The target is a thioesterase.

Target sequence: MPESPTIVTVDLRWSDLDALRHVNNVQFLRLLEEARIKAFHEWFGPVRRSNGLLVAHAEIDYLDQLHFRGQAVAVHLWVSRVAGASFDTSYELYDSPESDAKLCARALTTQVAFDLTDQKPVRIPDDLREVLDAHSGPPVAMKRRGA

Starting minibinder: GHIPVRVLEIKSLLPLMEELRKQGVIVSLIQLENGDLNVLVEFFVSKGIDRSVVVIVKNFDENSEADREKVRRIIEEVVEKVFKDPNAEIEKTR

Backbone model:
């Protein structure tokens, strides 16, 4: 992970819990998506982005059950690969924003820059690439990747 | 702006796509509402190639084994050609 990842606090809701009072595994991806949307809004600003970003791939390692410890979890996220038309986002999901939080999941998503009008992948514009580079770090250590 | 596109995960292609990622090649499959599939094949700079190729497969049916195998052949062809010649010409519509 980078020395200074973006950290997004995401609220848990009653509907996130299964019958065993654990956060359902399906909800992990929703929590990561909420964090990504907030982080991207801050990184890119809503008015400067003329292209869409499509999530074309997702990987998640479930490392521990996510229990309700309070009202929020913390997602650490950063950019970990930038190609011509796509980039990867790396994530760590923690069960709280506190210093004693437990790591519950690691994940990676691939986003593709997409022209909303022409409906096709496009090269990441240079200004977007500069923002991505500013938030870059090593790939999250996924079990299949050994990183 | 609503854009009616769908990102596909084709299970029979996952092993190929995972192996290619280890080699510095990322494949993304994006289907448009009109049925055309964008097959985006990207080569990482870390492998000495910096190229992104889009091949459009007209009227793609994800439930068709023949169509899924057509996409496999396209991916393999693009990768083979670009590894042999990073500036290879690639037929953009299939």

All structures and binding outcomes here are computed predictions, and none has been measured in an experiment.

The first candidate carries V7F. In the starting design, our baseline, Val7 sits in a binder loop against the target's Leu54 and Ala56. The modelled interaction is about as strong as before, so valine stays. Phe7 keeps both contacts and reaches the target's Val112, but among other shifts, the binder's Glu18 and Arg21 lose their salt bridges. The gains and losses may simply cancel.

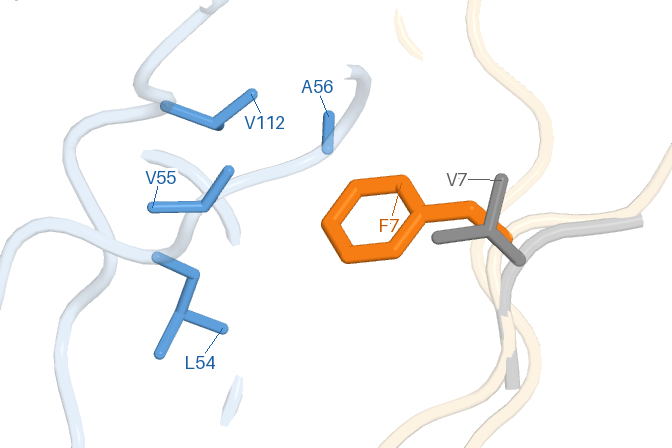
V7F with the old binder laid onto the new pose, showing the old side chain in gray, the new one in orange, and target residues Leu54, Ala56 and Val112 in blue. Each close-up shows one of several predicted models, with close polar atoms joined by dashes; the text follows the consensus of the predictions, so the two can differ.

Next is E42W, in the binder's second strand. Glu42 rests on the target's Ala83 and Ala85 and hydrogen-bonds to the backbone of Gly84, Ala85 and Ser86, plus the Ser86 side chain. The mutation is predicted to destabilize the complex severely. No reliable pose emerges, plausibly because a bulky indole cannot accept the hydrogen bonds that a carboxylate does.

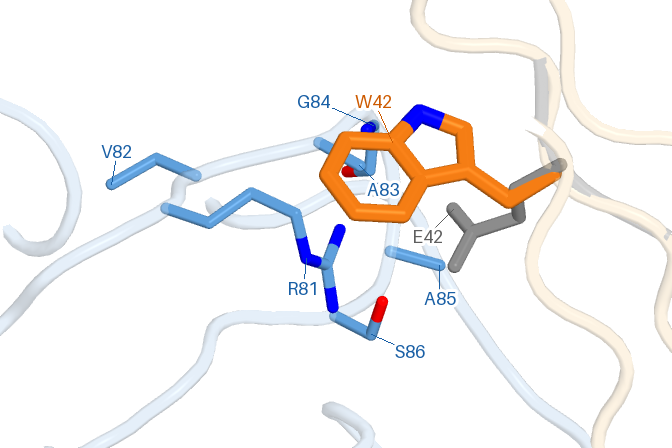
E42W laid onto the baseline pose, beside target residues Arg81 through Ser86.

E42V replaces the same hydrogen-bonding glutamate with a small, branched hydrophobe. It comes out far behind in the prediction and cannot be placed with confidence. Since both a large and a small replacement fail, losing the polar group looks more important than size.

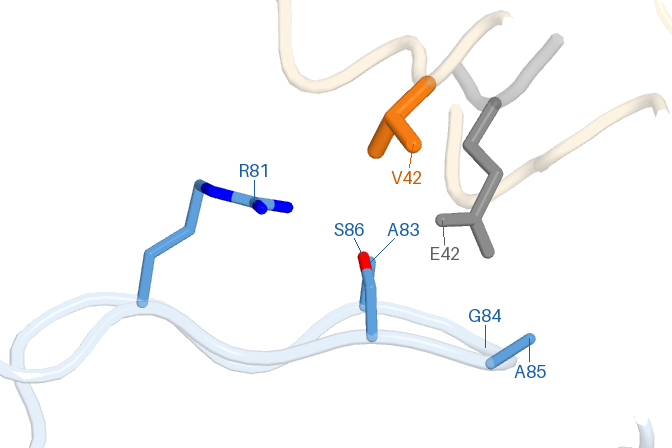
E42V near target residues Ala83, Gly84, Ala85 and Ser86.

On the same strand, N38R puts a long, positive side chain in place of Asn38, which touches the target's Pro121. This is a poorer predicted binder. Its pose is uncertain, so the contacts offer no explanation, though arginine may be too long for the spot.

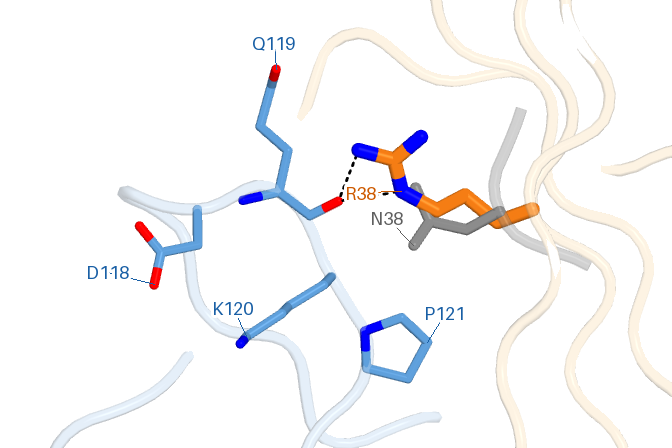
N38R alongside target residues Asp118 through Pro121.

L32Y changes a leucine in the binder's first strand that lies against the target's Gln119. The modelled interaction gets much weaker, with no dependable arrangement of the two chains. A rigid aromatic ring may be hard to fit against this target loop.

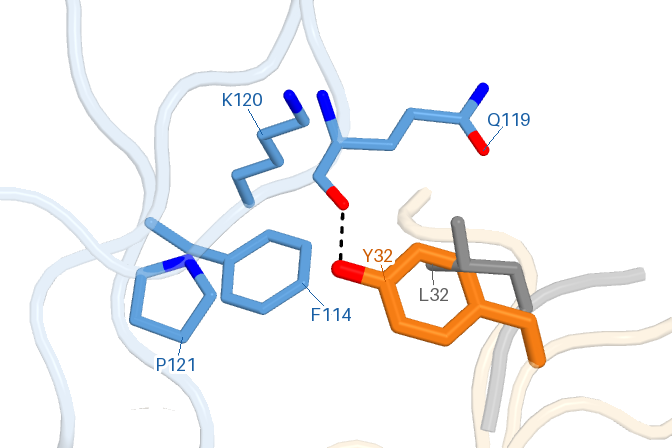
L32Y with target residues Phe114, Gln119, Lys120 and Pro121.

P4T alters a binder loop proline that only grazes the target's Gln119. The prediction is essentially unchanged, and the starting design remains the baseline. Thr4 makes the same marginal contact, suggesting that neither residue contributes much to the interface.

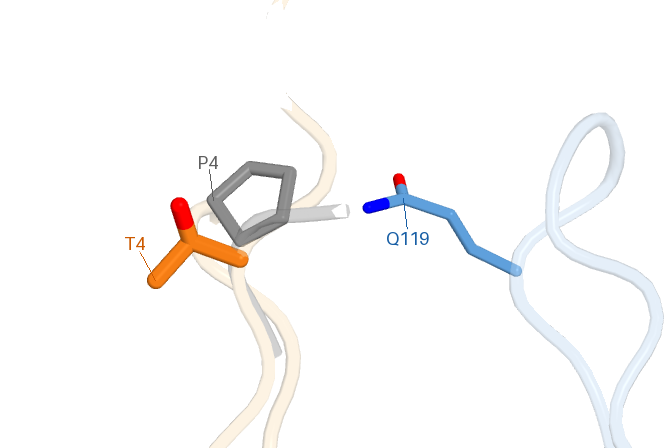
P4T next to the target's Gln119.

V7Y returns to the loop valine that touches the target's Leu54 and Ala56. This candidate falls behind in the prediction and has no well-defined pose. Phenylalanine is tolerated here, so the extra hydroxyl is a likely culprit, either for its added length or for the cost of burying a polar group.

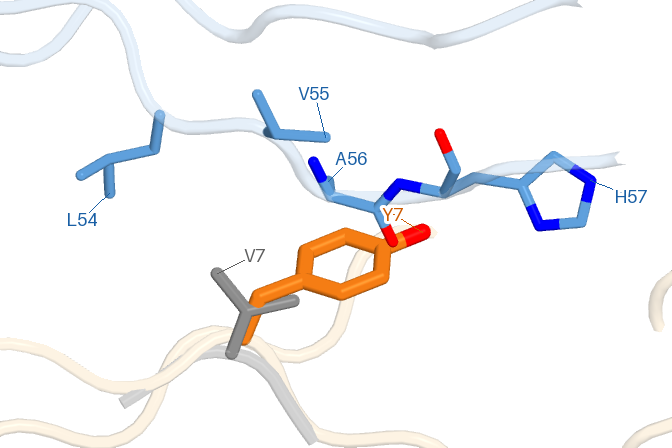
V7Y overlaid on the baseline pose, with target residues Leu54 through His57.

With V7W, the valine facing the target's Leu54 and Ala56 becomes the largest aromatic residue. The result is a far poorer predicted binder, again without a trustworthy pose. The decline from phenylalanine through tyrosine to tryptophan suggests a nonpolar patch with limited room.

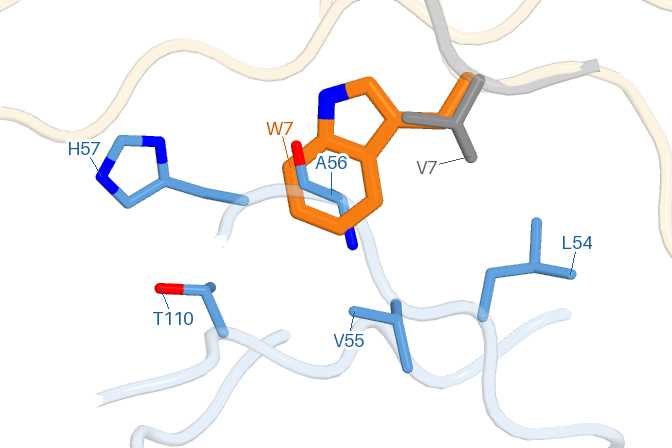
V7W laid onto the baseline pose, near target residues Leu54, Ala56, His57 and Thr110.

I30E introduces an acid into the first strand, where Ile30 nestles among the target's Leu54, Val112 and Phe114. It is predicted to destabilize the complex, and the binder's placement becomes uncertain. Burying a carboxylate there would probably strip away its water without supplying a polar partner.

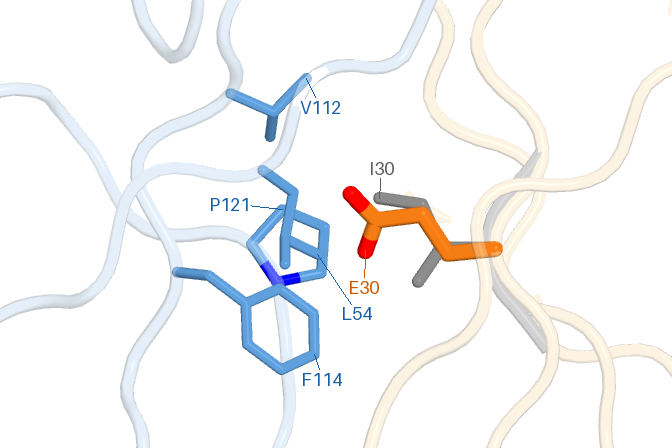
I30E superimposed on the baseline pose, with target residues Leu54, Val112, Phe114 and Pro121.

R21Y is in the binder's first helix. Arg21 forms a salt bridge with the target's Asp88, hydrogen-bonds to Thr110 and touches Arg145, but its charge lies close to the like charges of Arg81 and Arg145. Predicted binding stays about level, so arginine is retained. Tyr21 lies against both target arginines and hydrogen-bonds to Asp88. Relief from repulsion may offset the lost salt bridge.

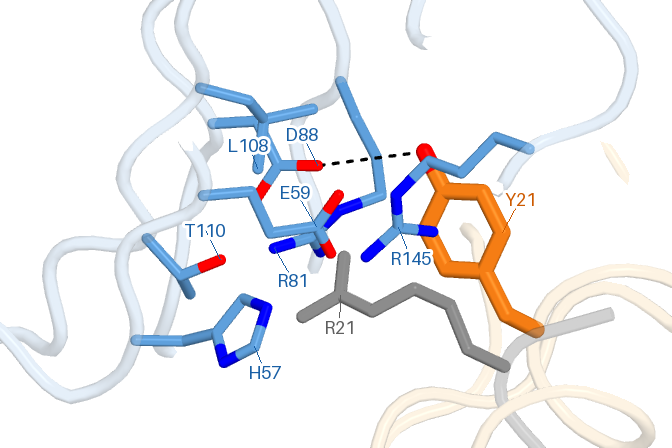
R21Y among target residues Arg81, Asp88, Thr110 and Arg145.

F44D swaps a loop phenylalanine, which leans on the target's Arg81 and Ala83, for a small acid. The modelled interaction gets stronger, and this candidate becomes the baseline. Asp44 only brushes the target's Arg81 and Val82, so direct contact hardly explains the gain, although a negative charge may suit the neighborhood of Arg81. Elsewhere, the binder's Ile3 and Glu18 gain packing against the target's Leu54 and Arg144, respectively, while its Ile30 loses touch with the target's Val112.

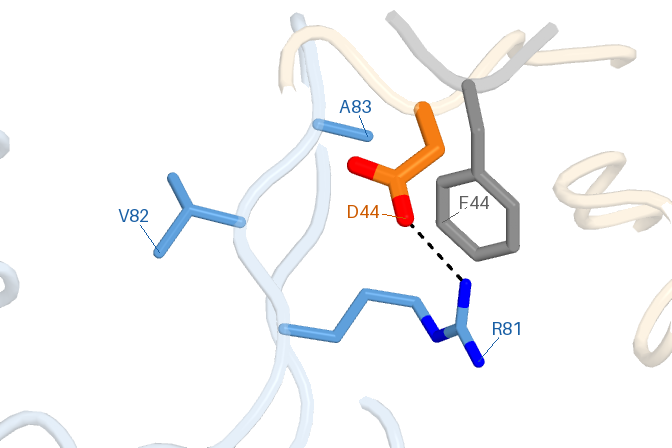
F44D beside target residues Arg81, Val82 and Ala83.

On that background, L32K replaces the leucine touching the target's Gln119. It comes out far ahead in the prediction, making F44D/L32K the baseline. Lys32 still contacts Gln119 and adds a hydrogen bond to the target's Asp118 backbone. Gln119 also gains a contact with the binder's Val5 and a hydrogen bond with its Glu33 backbone, and the binder's Ile30 returns to the target's Val112. A flexible side chain ending in a hydrogen-bond donor seems to fit this loop better than leucine or a stiff tyrosine ring.

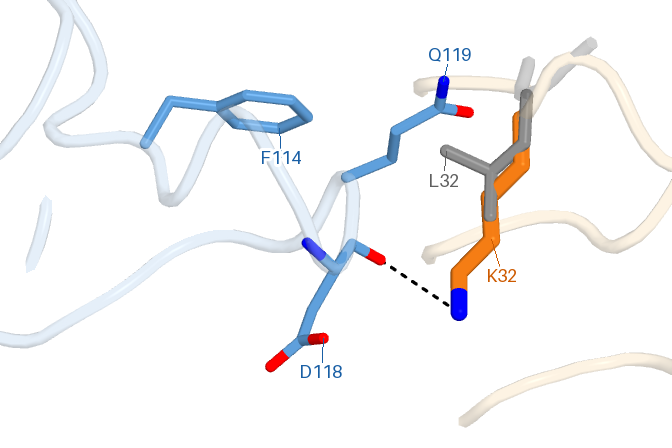
L32K with target residues Phe114, Asp118 and Gln119.

E42I puts isoleucine in place of the glutamate that hydrogen-bonds to the target's Gly84, Ala85 and Ser86. The modelled interaction weakens sharply, and no convincing pose is found. Like valine, isoleucine has no side-chain atoms that can make those bonds, which likely accounts for the loss.

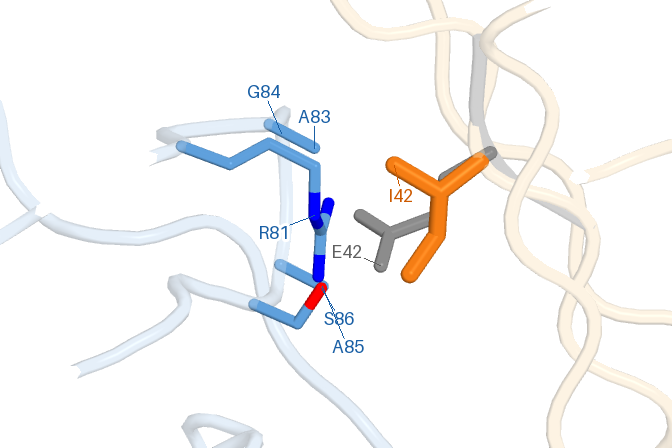
E42I laid onto the baseline pose, by target residues Arg81 and Ala83 through Ser86.

E42M exchanges that glutamate, with its bonds to the same target loop, for an unbranched, uncharged residue of similar length. This is a much poorer predicted binder. The pose shifts, leaving Met42 against the target's Gly84 and Arg123 without the hydrogen bonds, and the binder's Ile3 comes away from the target's Leu54 and Leu116. A similar shape apparently cannot substitute for the carboxylate.

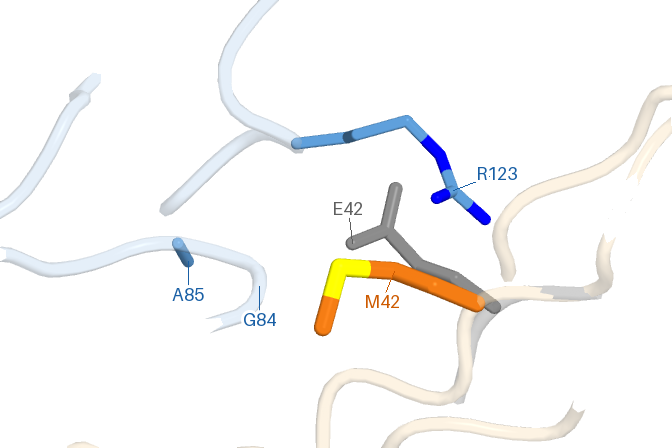
E42M with the old binder laid onto the new pose, showing target residues Gly84, Ala85 and Arg123.

E33Y changes a binder loop glutamate that touches the target's Gln119 and hydrogen-bonds to it through both backbone and side chain. The prediction puts it far behind the baseline. Tyr33 keeps only the backbone bond, which suggests that the glutamate side chain does real work in holding Gln119.

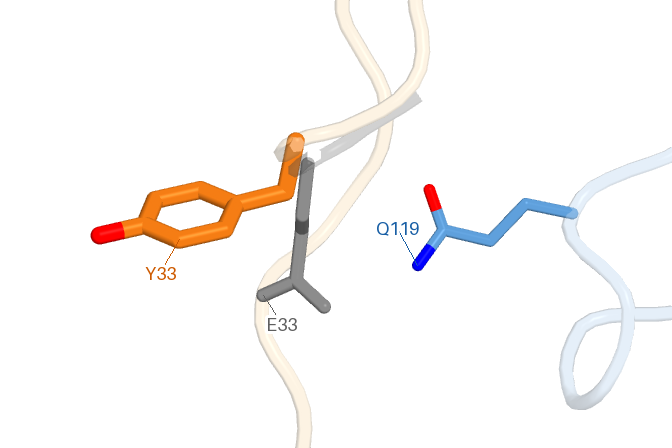
E33Y next to the target's Gln119.

E42D shortens the acid bonded to the target's Gly84, Ala85 and Ser86 by one methylene. It is predicted to stabilize the complex greatly and joins the baseline. Asp42 preserves glutamate's hydrogen bonds and adds packing against Gly84. Nearby, the binder's Asp44 settles against the target's Arg81, and its Val45 makes a backbone-to-backbone hydrogen bond with the target's Val82, though its Ser52 loses a bond to Gly84. The shorter reach probably draws the chains closer while keeping the carboxylate in place.

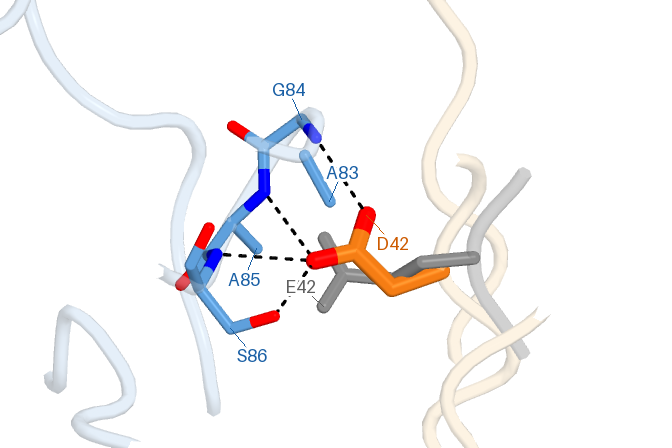
E42D with target residues Ala83, Gly84, Ala85 and Ser86.

K32N substitutes a neutral amide for the lysine that contacts the target's Gln119 and bonds to the Asp118 backbone. The modelled interaction holds about steady, so lysine stays. Asn32 still touches Gln119 and bonds to that residue's backbone instead. A hydrogen bond to this loop's backbone may therefore matter more than positive charge.

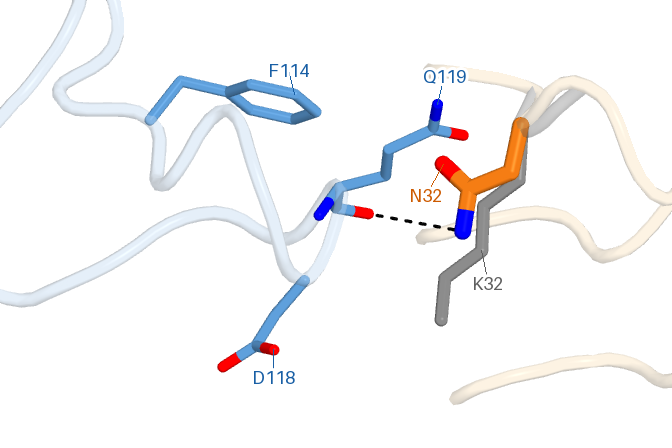
K32N near target residues Phe114, Asp118 and Gln119.

The best design overall is L32K/E42D/F44D, a far better predicted binder than the start, with a confidently modelled interface.

Its sequence: GHIPVRVLEIKSLLPLMEELRKQGVIVSLIQKENGDLNVLVDFDVSKGIDRSVVVIVKNFDENSEADREKVRRIIEEVVEKVFKDPNAEIEKTR

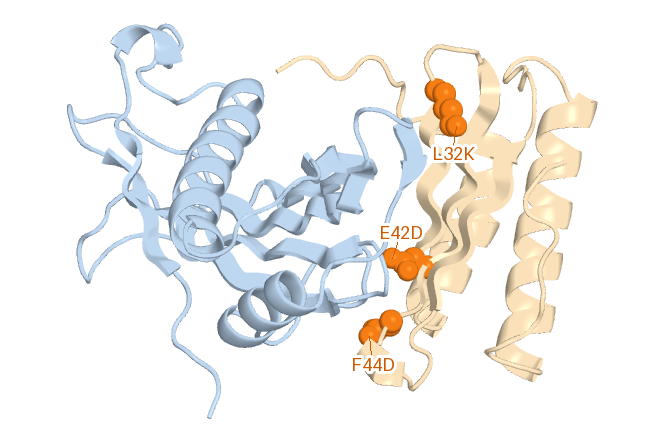
The whole final complex, with the target in pale blue, the binder in pale orange and the side chains changed by L32K/E42D/F44D as orange spheres.

Against this target, the predictions most clearly favor a carboxylate at binder position 42, preferably aspartate, to hydrogen-bond with the target's Gly84, Ala85 and Ser86. Every hydrophobic replacement tried there does far worse. At nearby position 44, facing the target's Arg81, aspartate is favored over phenylalanine. Along the target's Asp118 and Gln119, the predictions prefer a non-aromatic hydrogen-bonding residue at binder position 32, such as lysine or asparagine, and glutamate at 33. Tyrosine is best avoided at both, as is arginine at 38.

The target's nonpolar patch of Leu54, Ala56, Val112 and Phe114 is best matched in the models by hydrophobic binder residues: isoleucine rather than an acid at 30, and valine or phenylalanine at 7, where tyrosine and tryptophan are disfavored. Binder positions 4 and 21 look more forgiving, though each has been tested with only one substitution.